Client: The target is an ATPase from Lactobacillales, with this sequence: MKEEQITADYQRKRRELEEDEDILKNTQRKGEQLIQETLSDIYRIVQQSAVDSEPFDRAKQSIMQVENDYHEELSRAKKQLYQQQEELEQDYRNALQKTNKE

The starting design is a 75-residue minibinder: SAAEILAEIRGLVGAPDSPETRQKIKELLEQVFSDFDVSDPVIQEIIEPLVDLIMAFLKWPRKALKKVGIPVPPQ

Folding the sequences together gives this model.
């Protein structure tokens, strides 16, 4: 009974953390896809219209710097989530250990 | 210079998701493209997606972090 509740709580919290990880992963994928698609579409317009590409090339470099900041923010979030997963595993193991001593 | 203008756009990280912020970014990008006629529809077809991309990137990490409940630093 007590062990069953400990395991159920662990499984619920684990699922919540897995859902959070999926949200971060999908956000990163959508951002990478949006950058690729947008820049490809603009480059196509520049080539087809014979517009000088130099201002676009400079804007692209700045967008890549913003992308680095974006990836750093998501990387920090993923690291914090990994730490929460490790804490959950340790809490579960400790709770089972206390139950077995009783 | 274009580099200075683009650095100013990057400095808008955390600005409100508002028409005023979007317009500021668009005005800055039009300065980057000032060698062209920015009223030309082809130039606007290049600028508008760049504005949308920059707006999305200034806000995406915070939106995702808020949804998953991880603390975010204040702006």
């Amino acid at each position: 009974m007590k062990e069953e509740q400990i395991t159920a709580d662990y499984q619920r919290k684990r699922r919540e953390l897995e859902e959070d990880e999926d949200i971060l992963k999908n956000t990163q994928r959508k951002g990478e896809q949006l950058i690729q698609e947008t820049l490809s579409d603009i480059y196509r317009i520049v080539q087809q219209s014979a517009v000088d590409s130099e201002p676009f090339d400079r804007a692209k470099q700045s967008i890549m710097q913003v992308e680095n900041d974006y990836h750093e923010e998501l990387s920090r979030a993923k690291k914090q989530l990994y730490q929460q997963q490790e804490e959950l595993e340790q809490d579960y193991r400790n709770a089972l250990q206390k139950t077995n001593k009783e | 210079s274009a580099a200075e203008i683009l650095a100013e756009i990057r400095g808008l990280v955390g600005a409100p998701d508002s028409p005023e912020t979007r317009q500021k970014i668009k005005e800055l990008l039009e300065q980057v493209f000032s060698d062209f006629d920015v009223s030309d529809p082809v130039i606007q077809e290049i600028i508008e997606p760049l504005v949308d991309l920059i707006m999305a990137f200034l806000k995406w990490p915070r939106k995702a972090l808020k949804k998953v409940g991880i603390p975010v630093p204040p702006q």

How does it sit on the target?

Consultant: Every structure and every effect on binding here is computed rather than measured. The binder's third helix lies along the target's helices. Binder I46, P49 and L50 gather around target I42, while binder L53, F57 and W60 cover the area around target G31, L34 and I35. Further along, binder K67 and V68 reach target I23. From the second helix and the following loop, binder F33 and F36 meet target P55. In the first helix, binder L6 rests against target S62, and binder R10 forms a salt bridge with target D69.

Client: Take that as the reference, to be replaced whenever a mutant improves on it. If we introduce P61V into the binder, should we expect an improvement?

Consultant: Yes, a large improvement is expected, and this mutant becomes the reference. In the third helix, proline touches target Y70 and E73, whereas valine keeps only Y70. Elsewhere, binder R10 gains salt bridges to target E72 and E73, binder F36 reaches target R58, and binder F33 leaves target P55. Proline cannot donate a backbone hydrogen bond, so replacing it may let the helix settle better.

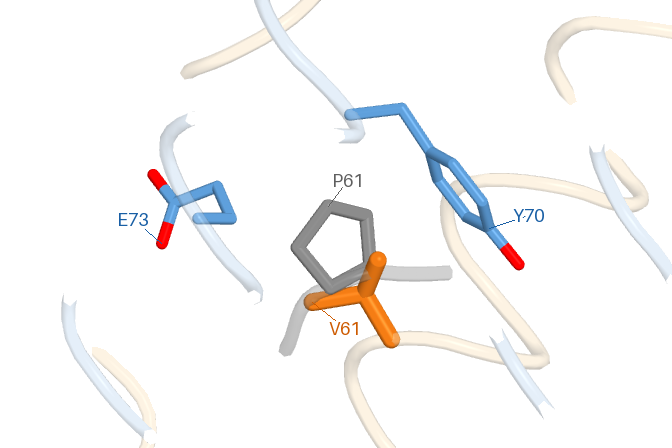
Binder substitution P61V, with the old side chain in gray, the new one in orange, and target Y70 and E73 in blue. Throughout, dashed lines are the polar contacts of just the one model drawn; the text counts only contacts that most of the models share.

Client: Is binding gained or reduced with L50Y and L53V together?

Consultant: Greatly reduced, the prediction says. In the reference, these third-helix leucines cover a hydrophobic stretch: L50 meets target I42, A59 and I63, and L53 meets target L34, I35, T38 and I63. The mutant cannot be placed reliably. Tyrosine may be too bulky and valine too short, but their effects cannot be separated.

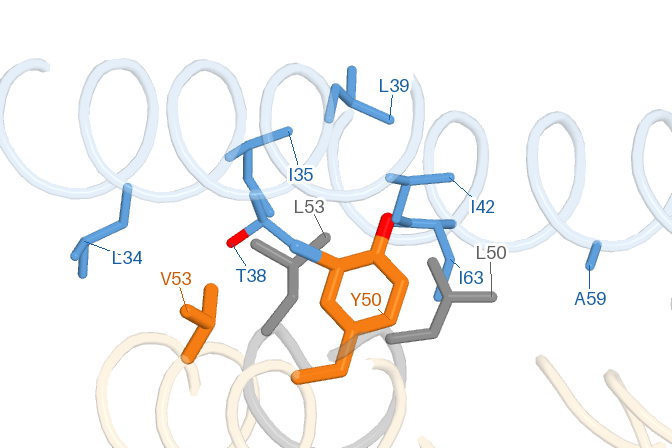
Binder substitutions L50Y and L53V, with target L34, I35, T38, I42, A59 and I63.

Client: How does a mutant with R10E and F36V compare with the reference in affinity?

Consultant: It is predicted to fall far short. Binder R10 pairs with the target's acidic D69, E72 and E73, while binder F36 leans on target E54, P55 and R58. No dependable arrangement emerges for the mutant. Glutamate could be repelled, and valine offers less surface than a ring, so either or both may be responsible.

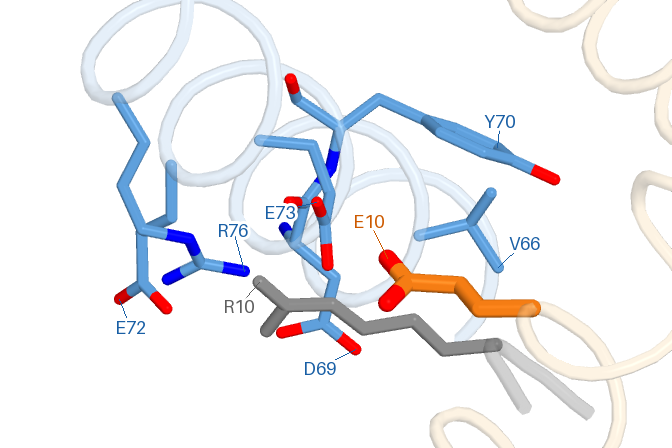
Binder substitution R10E, with target D69, E72, E73 and R76.

Client: If we introduce R10K alone, should the binder improve?

Consultant: No, expect no meaningful change. Lysine keeps the salt bridges to target E72 and E73, and still touches target D69 without bridging to it. It also avoids arginine's closeness to the positive target R76. Either positive side chain seems to serve, and R10 stays.

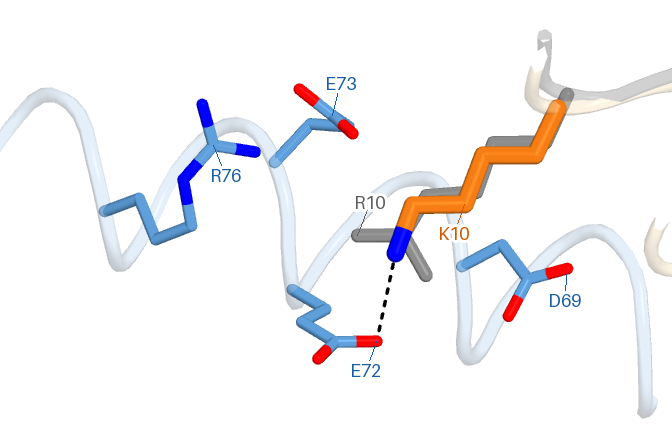
Binder substitution R10K, with target D69, E72, E73 and R76.

Client: Does F33I gain or lose binding?

Consultant: It loses a great deal of predicted binding. From the second helix, binder F33 lies against target R58 and A59, and with isoleucine the binder's placement becomes uncertain. A shorter, branched side chain probably cannot replace the broad face of the ring.

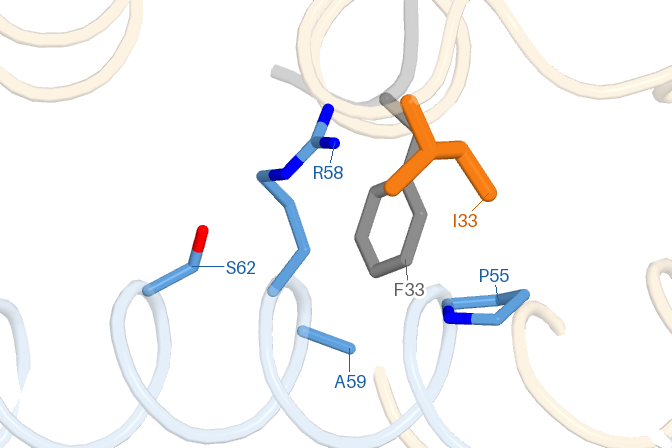
Binder substitution F33I, with target P55, R58, A59 and S62.

Client: I would like to know how I46L compares with the reference.

Consultant: It matches the reference closely in predicted affinity, so I46 stays. Both side chains reach from the third helix to target I42 and P55, with leucine trading target V46 for I45. Binder L53 gains target V66, while binder L50 loses target I42. This hydrophobic patch appears to accept either shape.

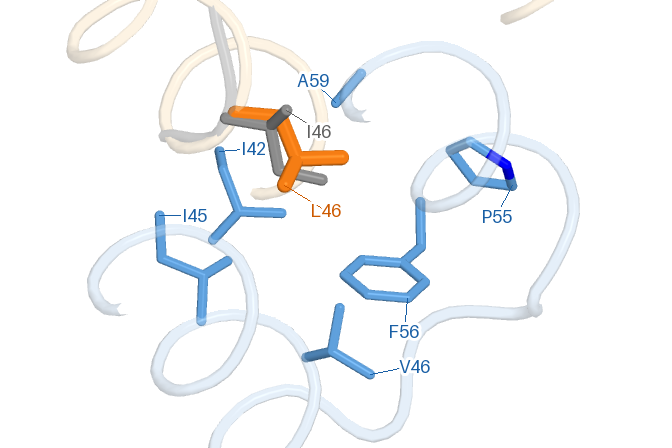
Binder substitution I46L, with target I42, I45, V46 and P55.

Client: Should we expect an improvement from E45A?

Consultant: No, expect much the same binding, and the reference stands. Glutamate and alanine at this third-helix position both touch target I45, which suggests that the charge contributes little.

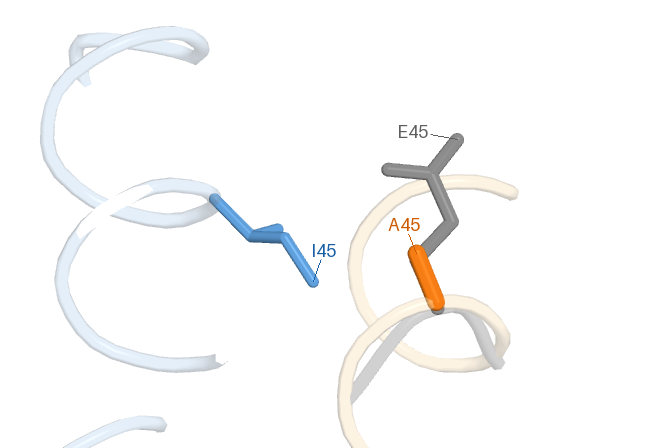
Binder substitution E45A, with target I45.

Client: Is binding gained or reduced with F57W?

Consultant: Reduced, according to the prediction. Binder F57, in the third helix, sits among target G31, L34, I35, V66 and Y70. Tryptophan exchanges target L34 for E67. Meanwhile, binder R10 loses its salt bridge to target E72, and binder V68 loses target I23. The larger ring may shift the binder unfavorably.

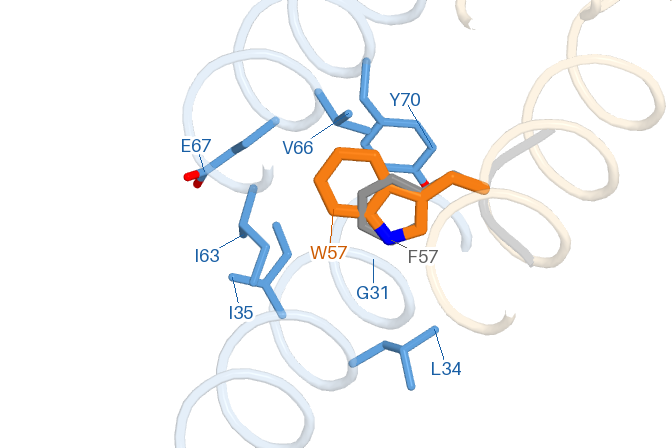
Binder substitution F57W, with target G31, L34, I35, V66, E67 and Y70.

Client: How does the mutant with L50V and A64K compare in affinity?

Consultant: It is predicted to fall far short of the reference. At binder position 50, valine keeps target I63 but no longer reaches target I42 or A59. Further along the helix, A64 rests on target T27, whereas lysine only grazes target I23 and T27. Lost hydrophobic contact is a plausible cause, though neither substitution is tested alone.

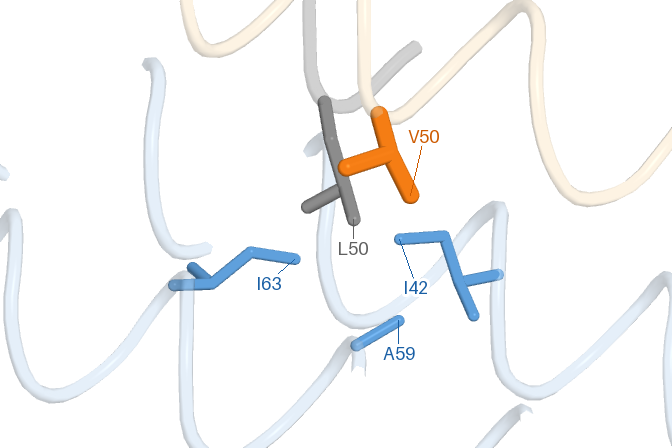
Binder substitution L50V, with target I42, A59 and I63.

Client: If we introduce F57L, should we expect the binder to improve?

Consultant: Yes, improvement is expected, and F57L joins P61V in the reference. Leucine retains target G31, I35 and Y70, giving up target L34 and V66. Binder R10 also loses its bridges to target E72 and E73, and binder L53 loses target I63. Those losses do not explain the gain. Since tryptophan does worse than phenylalanine and leucine better, the site may prefer less bulk.

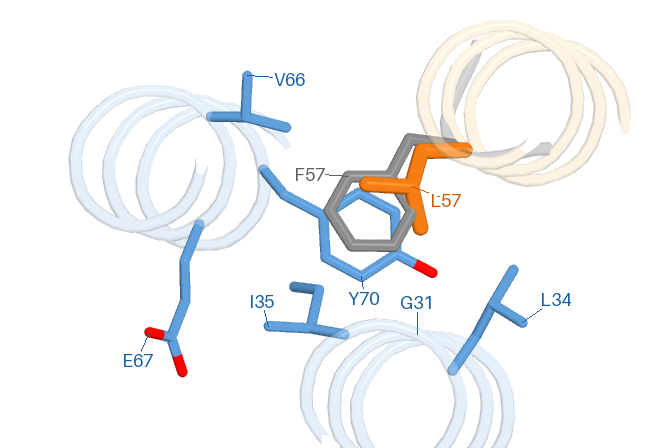
Binder substitution F57L, with target G31, L34, I35, V66 and Y70.

Client: Is binding gained or reduced with L6F and K67L?

Consultant: Gained, in the prediction, and both enter the reference. At binder position 6, phenylalanine keeps leucine's contacts with target S62 and Q65 and adds target V66. At binder position 67, lysine meets only target I23, while leucine also reaches target D20 and L24. Binder V68 moves from target D20 and L24 to A77, Q80 and L81, and binder A64 leaves target T27. Better hydrophobic coverage at either site could account for the result.

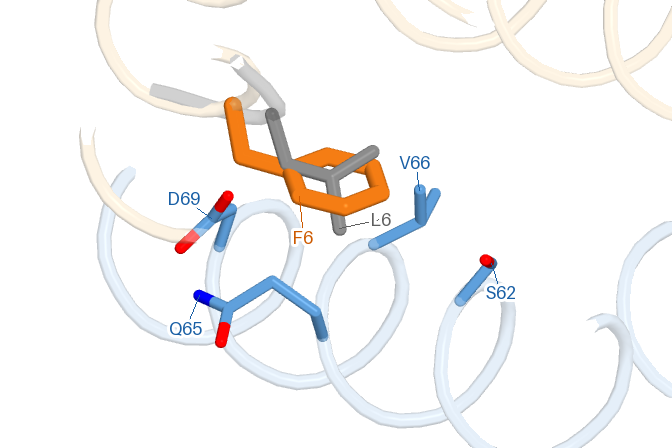
Binder substitution L6F, with target S62, Q65, V66 and D69.

Client: How does E45A compare with this updated reference?

Consultant: Its predicted affinity is a close match, and E45 stays. Alanine again preserves glutamate's contact with target I45, so the acidic group looks dispensable in this background too.

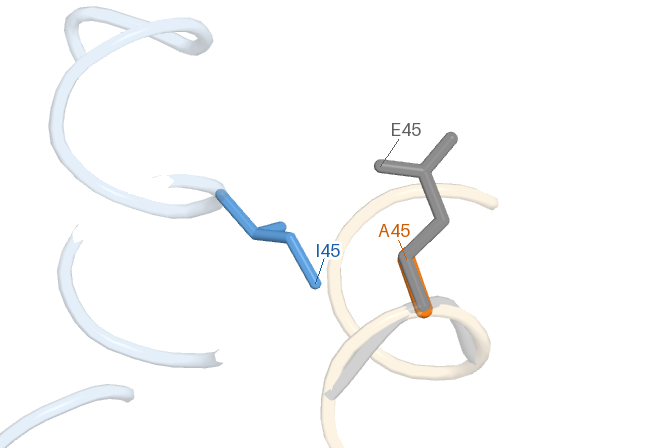
Binder substitution E45A, beside target I45.

Client: Would P49A be expected to improve the binder?

Consultant: No, expect no meaningful change, so P49 stays. Alanine touches target I42 as proline does, although binder I46 loses target V46 and binder L50 loses target A59. Removing a proline from the third helix is evidently no guarantee of a gain.

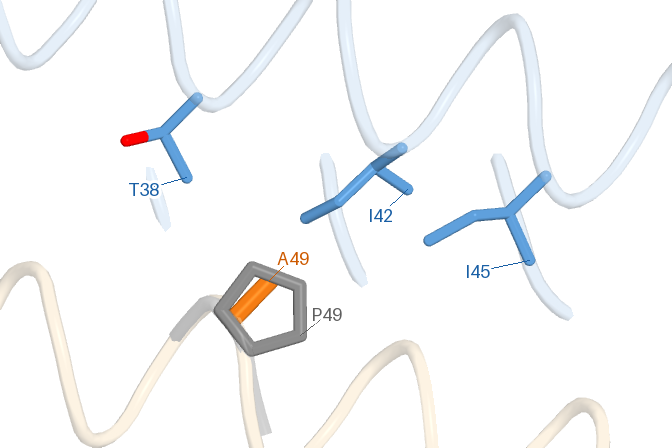
Binder substitution P49A, with target T38, I42 and I45.

Client: Is binding gained or reduced with F33W?

Consultant: Neither; predicted binding is essentially unchanged, and F33 stays. Tryptophan keeps target R58 and A59, adds target P55 and forms a hydrogen bond to target S62. Binder L53 gains target V66, but binder V32, I46 and L50 lose target R58, P55 and A59, respectively. These changes may cancel. Set beside F33I, this suggests that the position needs an aromatic ring.

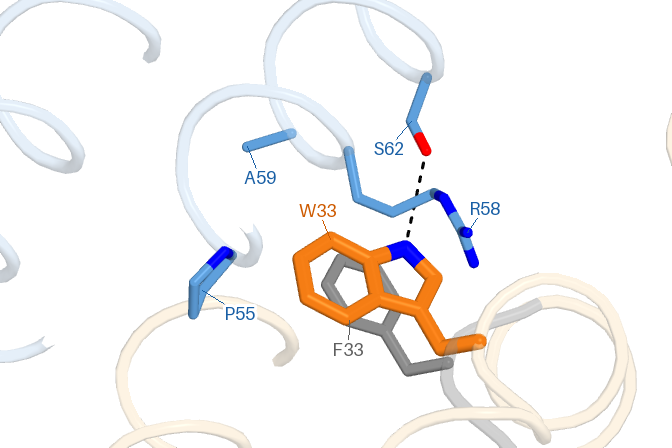
Binder substitution F33W, with target P55, R58, A59 and S62.

Client: How does R10K compare with the reference as it now stands?

Consultant: It matches closely in predicted affinity, and R10 is retained. Here arginine bridges to target D69, while lysine bridges to target E72 and E73 instead. The acidic patch seems to offer a positive side chain interchangeable partners. Binder V68 also loses target L81, at no apparent cost.

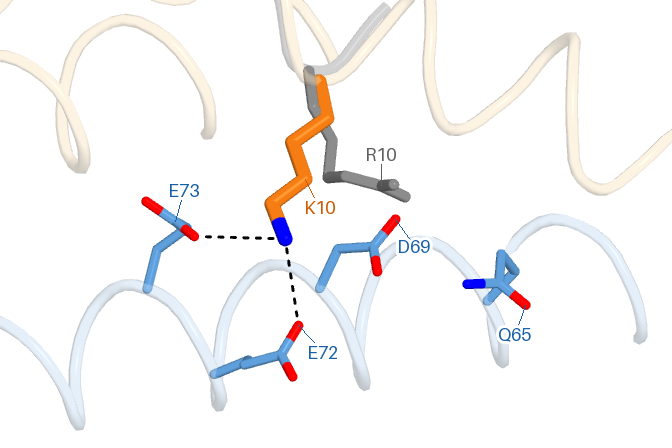
Binder substitution R10K, with target Q65, D69, E72 and E73.

Client: If we introduce A2K and A56K, should we expect an improvement?

Consultant: No, expect about the same binding, and neither is kept. Binder A2, in the first helix, has no consistent target contact, while lysine there meets target R58, bringing like charges together. In the third helix, binder A56 only brushes target L34, and lysine lies more fully against it. Binder L57 loses target G31. Repulsion may offset the added contact, or both positions may matter little.

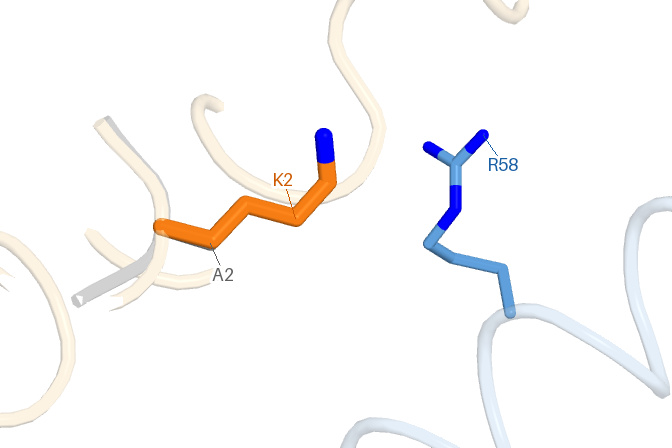
Binder substitution A2K, with target R58.

Client: Which design ranks highest overall?

Consultant: The one carrying L6F, F57L, P61V and K67L, which has a confidently modelled interface and is predicted to bind far better than the start: SAAEIFAEIRGLVGAPDSPETRQKIKELLEQVFSDFDVSDPVIQEIIEPLVDLIMALLKWVRKALKLVGIPVPPQ

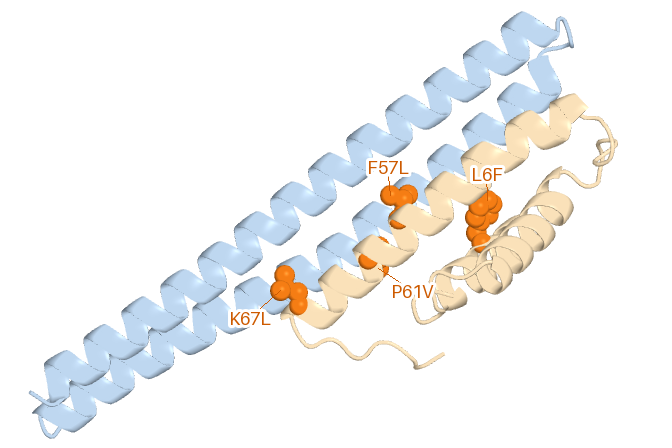
The whole final complex, with the target in pale blue, the binder in pale orange, and the side chains changed by L6F, F57L, P61V and K67L as orange spheres.

Client: What does this target want from a binder?

Consultant: The predictions favor a hydrophobic third helix with closely fitted side chains. That means isoleucine or leucine at binder position 46, and leucines at 50 and 53, over the target surface around I35, I42 and I63. Next to target Y70, they favor leucine over either aromatic tried at binder position 57, and strongly favor valine over proline at 61. Binder F6, by target V66, and binder L67, by target I23 and L24, are favored as a pair.

They also favor an aromatic ring at binder position 33, against target R58 and A59, and accept arginine or lysine at 10, facing target D69, E72 and E73. Binder positions 45 and 49 tolerate alanine.

They argue against isoleucine at 33 and tryptophan at 57. The pairs L50Y with L53V, L50V with A64K, and R10E with F36V are all strongly disfavored, so the cautious course is to keep the binder's central leucines, its small A64, its positive charge at 10 and its ring at 36.